Design review of a nanobody against a polymerase beta nucleotidyltransferase domain-containing protein

The site on this bacterial polymerase beta nucleotidyltransferase domain-containing protein posed a mixed chemical problem. A binder had to cover a helix bearing both hydrophobic and acidic side chains, while also meeting a neighboring strand whose polar groups would be costly to bury without partners.

Target sequence: MVCYEGSREGSLMREDIPEGQDEVIEMFLDRISPLRGEIEQIYLFGSRSRGDWRPDSDYDLLIVLKRKDGRIVDGLYDGVMDVLLSTGRLISLKIFTRSEFDRLRSIPTPFMQNLMREGIKIG

Starting nanobody: QLQLVESGGGLVQAGGSLRLSCTASGSSYIMGWFRQGPGKEREFVAVIRIRKDATYYVDSVKGRFTISRDNAKNTLYLQMNSLKSEDTAVYYCAAIAADPYGDVYWGKGTRVTVSS

Structure prediction before any mutation:
Amino acid sequence: MVCYEGSREGSLMREDIPEGQDEVIEMFLDRISPLRGEIEQIYLFGSRSRGDWRPDSDYDLLIVLKRKDGRIVDGLYDGVMDVLLSTGRLISLKIFTRSEFDRLRSIPTPFMQNLMREGIKIG
Amino acid sequence: QLQLVESGGGLVQAGGSLRLSCTASGSSYIMGWFRQGPGKEREFVAVIRIRKDATYYVDSVKGRFTISRDNAKNTLYLQMNSLKSEDTAVYYCAAIAADPYGDVYWGKGTRVTVSS
């Protein structure tokens, strides 16, 4: 006999890209669109991905870049500032290159386990 | 871990001035002030981008509040002038740490009460 419990059943990182579900995320993605060629993947995680957020909850995004340099990182934070000014919401960024991200995925840290369980691909 | 300690809150008459301080234990990309009034959501007040030395303000405080920092003391300031009763809130220092995880850290807050 097999019993399934939602609270103990981990989910793999979601591959779906949510469609227009969050004004803050849409604004951020729009403001960083000039950097799209540098970005391999963007994941939403934390309370906003789990659905247990409050109105004043931060947004947690993980960004995988093809390469990381000061210009690219500054451009991402320009987007964070634009969203902050327009909406009052903070976006927390985890910024990694592909090689850094792949190395982190191979290490079973609590952060990576939570990301793999509840992360949503949004870009 | 980044630690943030606010000070300088208190009771002040409308039209008065107050200066808040926030001492950080480590390096940040961005630091700023948020506030939460009675029964309200926490709202953005002022932010500074550390490397760019660029400042940003919510419209309601422009021309009245000034954010600044003292690098030698690793201390962020908020000079609040021409205070109004609507500025009554708990003021929180916030920072985005200069590390790979870029977490947002918050102080415990300092209370500002503006009396009419």
């Amino acid at each position: 006999m097999v019993c399934y419990e939602g609270s103990r059943e981990g989910s793999l990182m979601r591959e779906d890209i949510p469609e227009g579900q969050d004004e803050v995320i849409e604004m951020f993605l729009d403001r960083i669109s000039p950097l799209r060629g540098e970005i391999e993947q963007i994941y939403l995680f934390g309370s906003r991905s789990r659905g247990d957020w409050r109105p004043d909850s931060d947004y947690d995004l993980l960004i995988v870049l093809k390469r990381k340099d000061g210009r690219i990182v500054d451009g991402l934070y320009d987007g964070v500032m634009d969203v902050l000014l327009s909406t009052g919401r903070l976006i927390s960024l985890k910024i990694f290159t592909r090689s850094e991200f792949d190395r982190l995925r191979s290490i079973p840290t609590p952060f990576m386990q939570n990301l793999m369980r509840e992360g949503i691909k949004i870009g | 871990q980044l630690q943030l300690v606010e000070s300088g809150g208190g009771l002040v008459q409308a039209g008065g001035s107050l200066r808040l301080s926030c001492t950080a234990s480590g390096s940040s990309y961005i630091m700023g002030w948020f506030r939460q009034g009675p029964g309200k959501e926490r709202e953005f007040v002022a932010v500074i981008r550390i490397r760019k030395d660029a400042t940003y303000y919510v419209d309601s405080v422009k021309g009245r509040f000034t954010i600044s920092r003292d690098n030698a003391k690793n201390t962020l300031y908020l000079q609040m002038n021409s205070l109004k009763s609507e500025d009554t809130a708990v003021y929180y220092c916030a920072a985005i740490a200069a590390d790979p995880y870029g977490d947002v850290y918050w102080g415990k807050g300092t209370r500002v009460t503006v009396s009419s």

All structures, and all judgments of whether a mutation strengthened, weakened or preserved binding, came from computation and were never measured. Numbering runs sequentially along each chain, without an antibody scheme, and all mutations were in the binder. The starting nanobody was the first lead.

The first candidate combined Ser28Ala, Arg51Ser and Pro100Arg. Ser28 had no stable contact, Arg51 formed a salt bridge with target Asp74, and Pro100 grazed target Lys94, Ile95 and Phe96. The prediction was a probable wash. Ser51 only brushed target Asp74, and Arg100 skimmed target Ile95 and Glu100, suggesting that the bridge was dispensable.

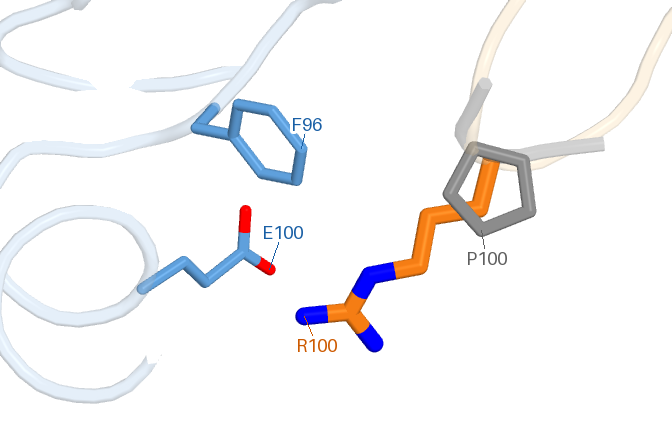
Pro100Arg is shown near target Phe96 and Glu100, with the old side chain gray, the new one orange and target residues blue. The close-ups each come from a single predicted structure, whose polar contacts are dashed; the text counts only contacts that most of the models share.

Tyr56Arg replaced a ring resting on target Met81 and Leu85. With it, the target was expected to be held about as tightly. The arginine kept target Met81 and paired with target Asp82, perhaps offsetting lost packing with a salt bridge.

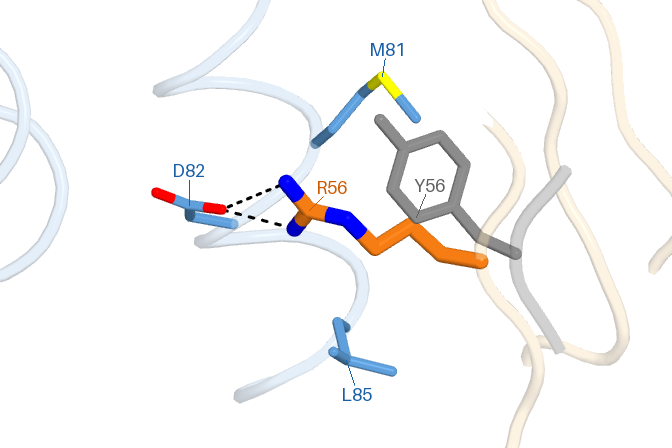
Tyr56Arg is shown with target Met81, Asp82 and Leu85.

Arg51Ser, Ala54Ser and Pro100Glu altered the same bridging arginine and proline, plus an alanine without lasting contacts. Relative to the current lead, the predicted interaction was neither stronger nor weaker. Ser51 hydrogen-bonded to target Asp74, and the new glutamate approached target Glu100, a repulsion that water may have screened.

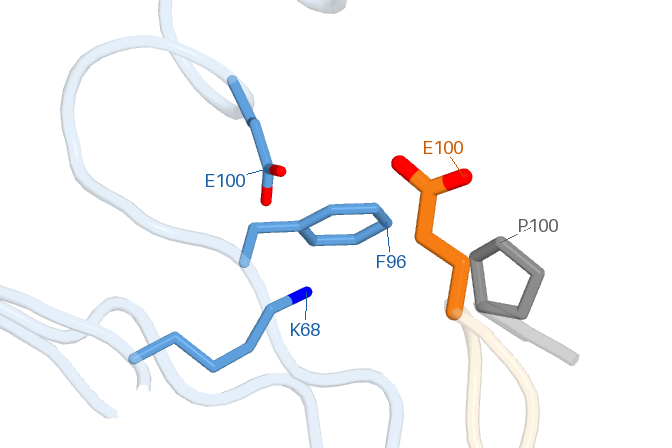
Pro100Glu is shown with target Lys68, Phe96 and Glu100.

Gly102Asn and Val104Leu changed a glycine whose backbone bonded to target Ser92 and a valine lying against target Leu90. The pair was modelled as likely a better binder and became the current lead. Asn102 only grazed target Tyr77 and the strand, the leucine kept target Leu90, and binder Tyr29 gained target Val73. Fuller hydrophobic packing may have helped, though neither mutation was isolated.

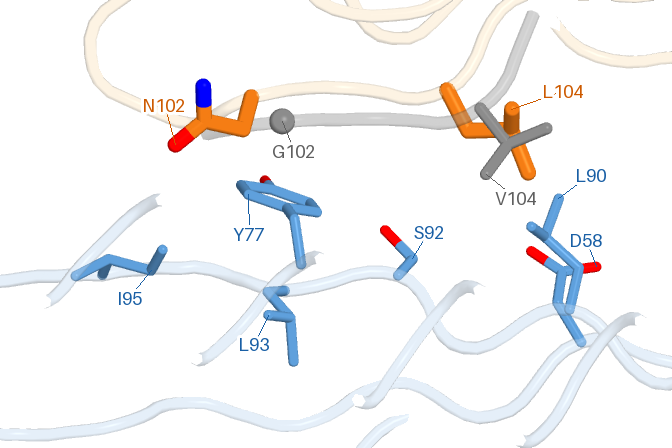
Val104Leu and Gly102Asn are shown with target Tyr77, Leu90 and Ser92.

Pro100Arg alone replaced a proline now brushing target Phe96. In predicted binding, it left the binder on par with the current lead. The arginine sat near target Arg103, where its flexibility presumably softened the repulsion.

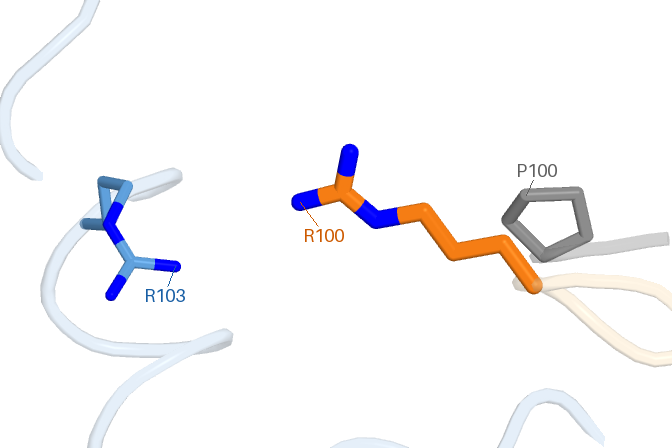
Pro100Arg is shown with target Arg103.

Tyr29Pro and Tyr56Asn removed one ring from target Val73 and Tyr77 and another from target Met81 and Leu85. The change was computed to reduce affinity. Pro29 made no stable contact, Asn56 kept only target Leu85, and binder Arg49 lost its bridge to target Asp74. Uncovering the helix was the likely cost.

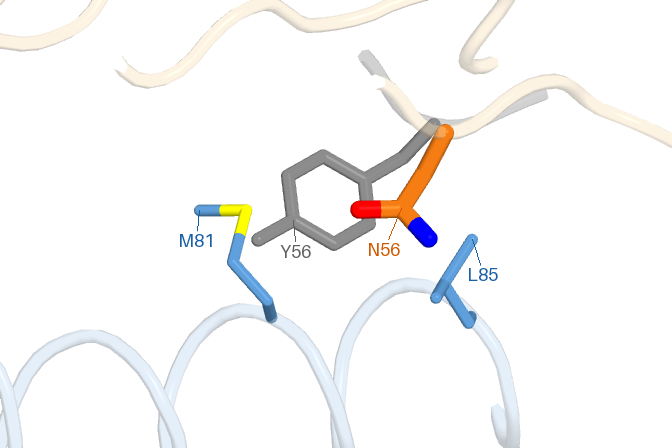
Tyr56Asn is shown with target Met81 and Leu85.

Asn102Val and Leu104Ile replaced the asparagine skimming the strand and the leucine on target Leu90. The prediction was a probable impairment. Val102 made a backbone hydrogen bond to target Lys94, and Ile104 touched target Asp58, Leu90 and Ser92, but binder Tyr101 slipped off that lysine. Two beta-branched residues may have constrained the loop unfavorably.

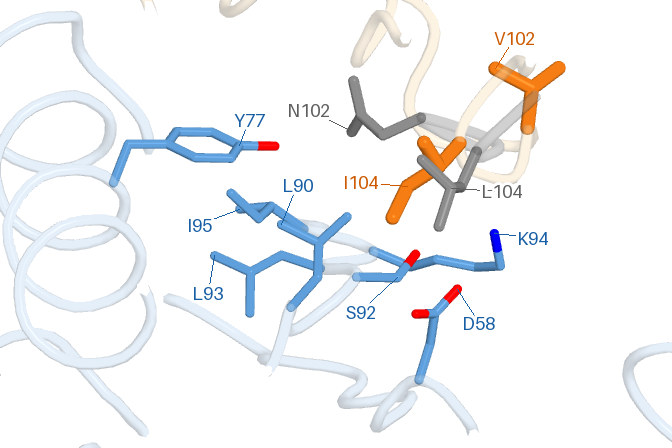
Leu104Ile and Asn102Val are shown with target Asp58, Leu90, Ser92 and Lys94.

Tyr101Leu and Leu104Asp changed a ring against target Lys94, Phe96 and Phe111, and the same leucine. The target was expected to be held about equally tightly. Leu101 kept target Phe96, Asp104 hydrogen-bonded to target Ser92, and binder Pro100 settled onto the strand, possibly compensating for the lost packing.

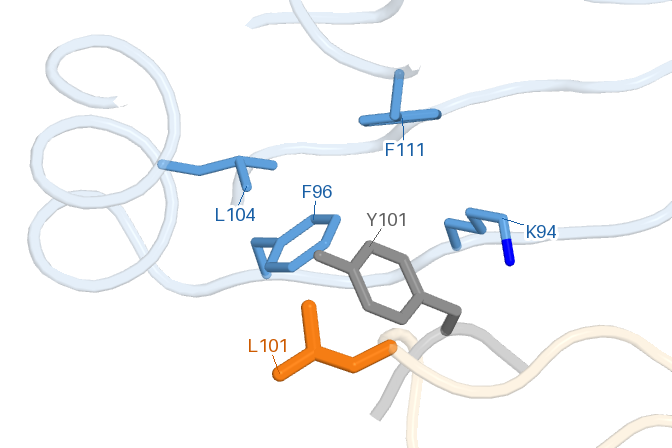
Tyr101Leu is shown with target Lys94, Phe96 and Phe111.

Asp99Glu lengthened a side chain with no persistent target contact. The predicted interaction was stronger, and this candidate became the current lead. Glu99 had no steady partner either, but the backbone of binder Pro100 bonded to target Lys68, and binder Tyr101 paired backbone to backbone with target Ile95. The benefit seemed indirect, through repositioning of the loop.

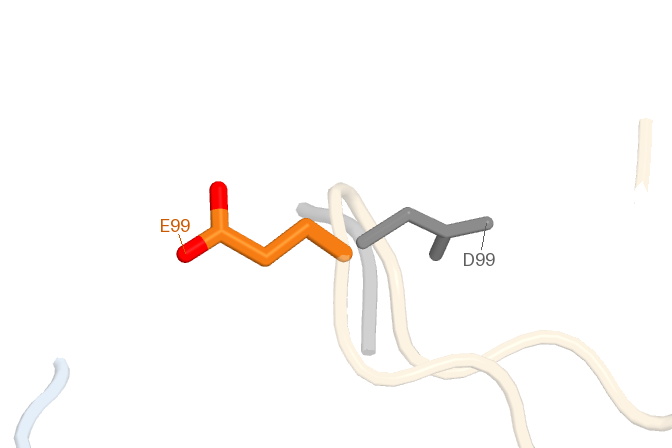
Asp99Glu is shown with the old binder laid onto the new pose and no target residue close enough to draw.

Tyr101Leu alone replaced that tyrosine, which now also lay against target Phe96, Glu100 and Leu104. It was modelled as likely a poorer binder. The leucine retained only target Phe96, and both newly acquired backbone bonds disappeared. The ring probably supported this loop arrangement, whereas the earlier, tolerated replacement had a different lead and a companion mutation.

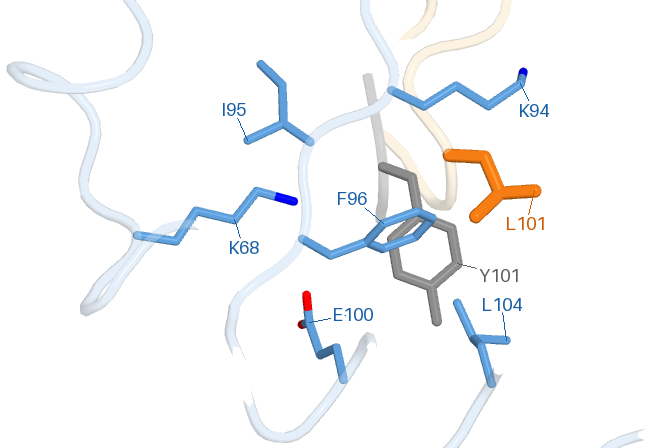
Tyr101Leu is shown with target Ile95, Phe96, Glu100 and Leu104.

Ser28Ala and Arg51Ser changed the unengaged serine and the arginine paired with target Asp74. Predicted binding stayed on par with the current lead. Ala28 found no partner and Ser51 only grazed the aspartate, which binder Arg49 presumably still satisfied.

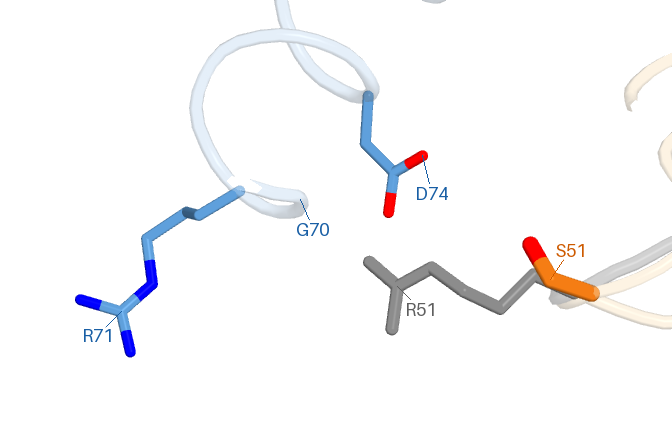
Arg51Ser is shown with target Gly70, Arg71 and Asp74.

Ile96Tyr enlarged a residue lying against target Tyr77. The mutation was computed to reduce affinity. The tyrosine kept that contact and hydrogen-bonded to the backbone of target Ile91, while binder Arg49 shifted its packing from target Asp78 to Met81. These contacts did not explain the loss.

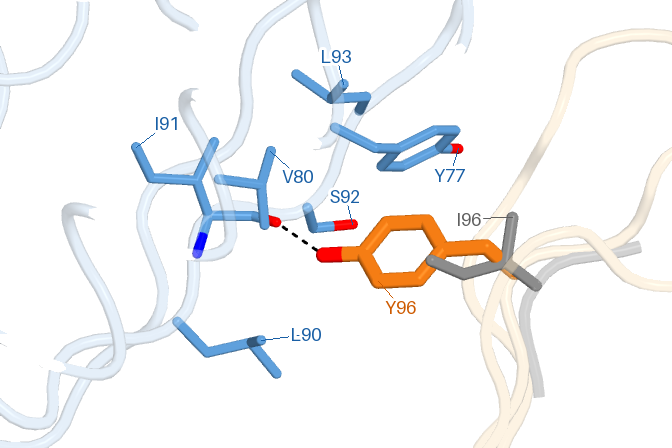
Ile96Tyr is shown with target Tyr77, Val80 and Ile91.

Arg51Ala cut back the arginine bridging to target Asp74. The prediction was a probable wash. The alanine made no stable contact, the most direct sign that this bridge added little.

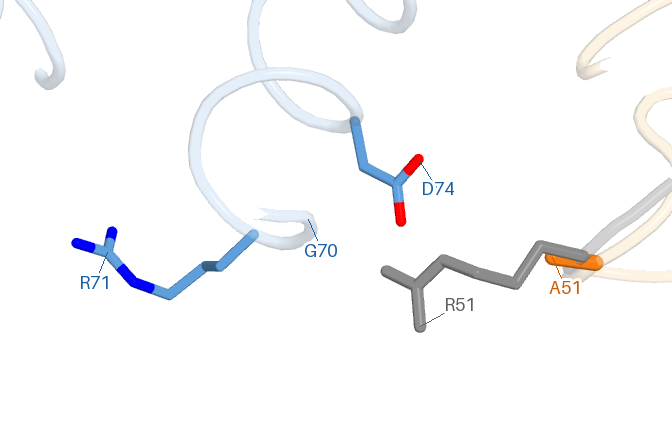
Arg51Ala is shown with target Gly70, Arg71 and Asp74.

Ser28Ala, Ile96Tyr and Pro100Arg came together next. The serine had no steady partner, the isoleucine touched target Tyr77, and the proline backbone bonded to target Lys68. The target was expected to be held more tightly, and all three entered the current lead. Tyr96 packed against target Tyr77, Val80 and Ile91 and bonded to the Ile91 backbone, Ala28 stayed unengaged, and Arg100 lay near target Arg103. Binder Tyr29 and Ile30 gained helix contacts, although binder Tyr101 lost its backbone bond. Since Ile96Tyr alone had fared worse, its companions may have let the ring seat more fully.

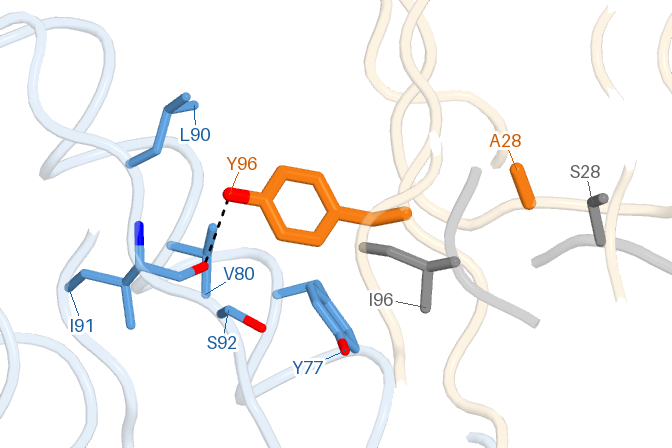
Ile96Tyr and Ser28Ala are shown with target Tyr77, Val80 and Ile91.

Ile30Met and Tyr56Trp changed an isoleucine on target Tyr77 and Met81 and a tyrosine on target Met81 and Leu85. Relative to the current lead, the predicted interaction was far weaker. Both new residues kept those partners, but binder Tyr96 lost packing against target Ile91, as did binder Tyr29 against target Asp74. The new shapes probably disturbed a close fit, which added salt bridges elsewhere did not rescue.

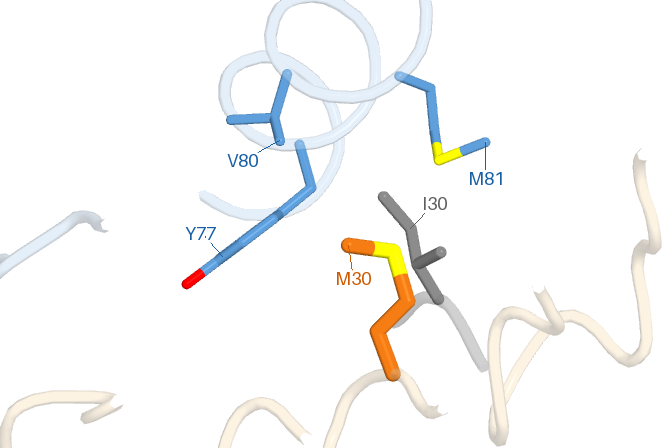
Ile30Met is shown with target Tyr77, Val80 and Met81.

Tyr29Trp enlarged the ring covering target Val73, Asp74 and Tyr77. It was modelled as likely a poorer binder. Tryptophan kept those partners and added target Gly70, while binder Arg51 and Lys52 rearranged around the aspartate. The contacts offered no clear reason for the decline.

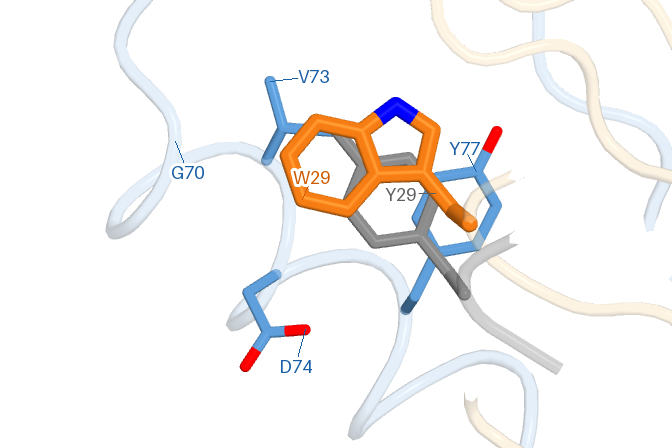
Tyr29Trp is shown with target Gly70, Val73, Asp74 and Tyr77.

Tyr96Lys and Leu104Gln replaced the ring among target Tyr77, Val80 and Ile91 and the leucine on target Leu90. In predicted binding, this candidate was far inferior to the current lead. The complex could not be modelled reliably, so its contacts were unknown. Placing charged and polar groups against hydrophobic surface was a plausible cause.

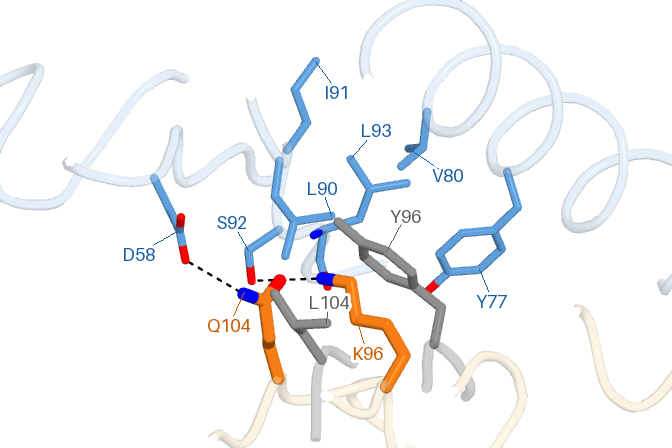
Tyr96Lys and Leu104Gln are shown with target Tyr77, Val80, Leu90 and Ile91.

Leu104Tyr alone replaced the leucine on target Leu90. It was computed to reduce affinity sharply. The ring touched target Leu90 and Ser92, but binder Tyr96 lost its packing against target Val80 and Ile91, suggesting that the added bulk unseated it.

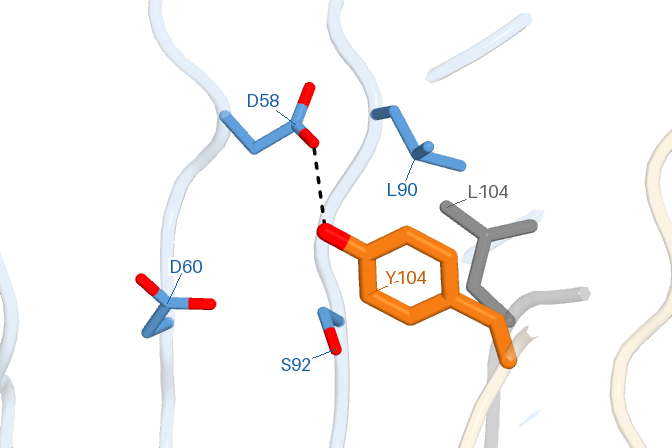
Leu104Tyr is shown with target Asp58, Asp60, Leu90 and Ser92.

Val47Trp and Asp103Trp replaced a valine on target Met81 and an aspartate hydrogen-bonded to target Tyr77, Ser92 and the Leu93 backbone. The prediction was a probable impairment, and a large one. Trp47 kept target Met81, but Trp103 merely leaned on target Lys94, and several helix contacts vanished. Both crowding and the lost polar network could have contributed.

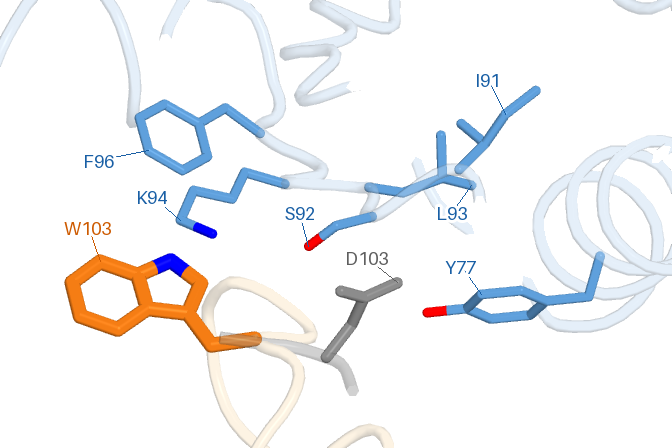
Asp103Trp is shown with target Tyr77, Ser92, Leu93 and Lys94.

The best design carried Ser28Ala, Ile96Tyr, Asp99Glu, Pro100Arg, Gly102Asn and Val104Leu. It was predicted to bind far better than the starting nanobody, with a confidently modelled interface.

Final sequence: QLQLVESGGGLVQAGGSLRLSCTASGSAYIMGWFRQGPGKEREFVAVIRIRKDATYYVDSVKGRFTISRDNAKNTLYLQMNSLKSEDTAVYYCAAYAAERYNDLYWGKGTRVTVSS

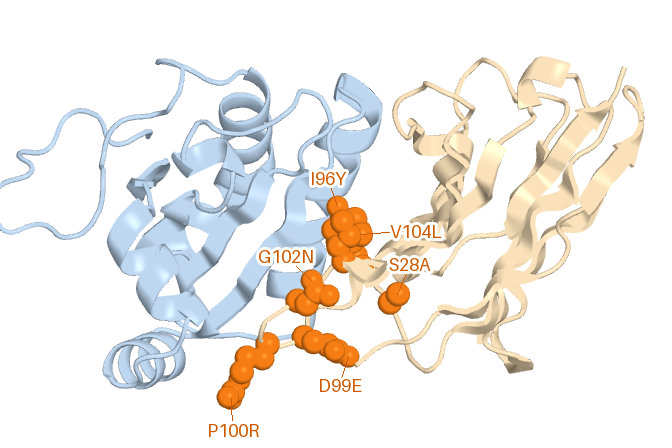
The final complex is shown with the target pale blue, the binder pale orange and the mutated side chains as orange spheres.

The predictions favored closely fitted hydrophobic cover for target Tyr77, Met81, Leu84 and Leu85, supplied by binder Tyr29, Ile30, Phe34, Phe44, Val47 and Tyr56. Binder Arg49 and Lys52 answered the helix's acids, and binder Glu41 paired with target Arg89. Toward the strand, the preferred binder had Tyr96 spanning helix and strand, a ring at 101 on target Phe96, a small hydrogen-bond acceptor in Asp103, and Leu104 with Trp106 on target Leu90. Binder Glu99 appeared to help indirectly, and Tyr96 was favored only alongside Ala28 and Arg100.

Binder positions 51 and 100 tolerated varied side chains, and extra salt bridges were no reliable gain. The predictions argued against stripping the rings from binder positions 29 and 56 together, putting lysine at 96 with glutamine at 104, or introducing larger aromatics where the interface was already packed.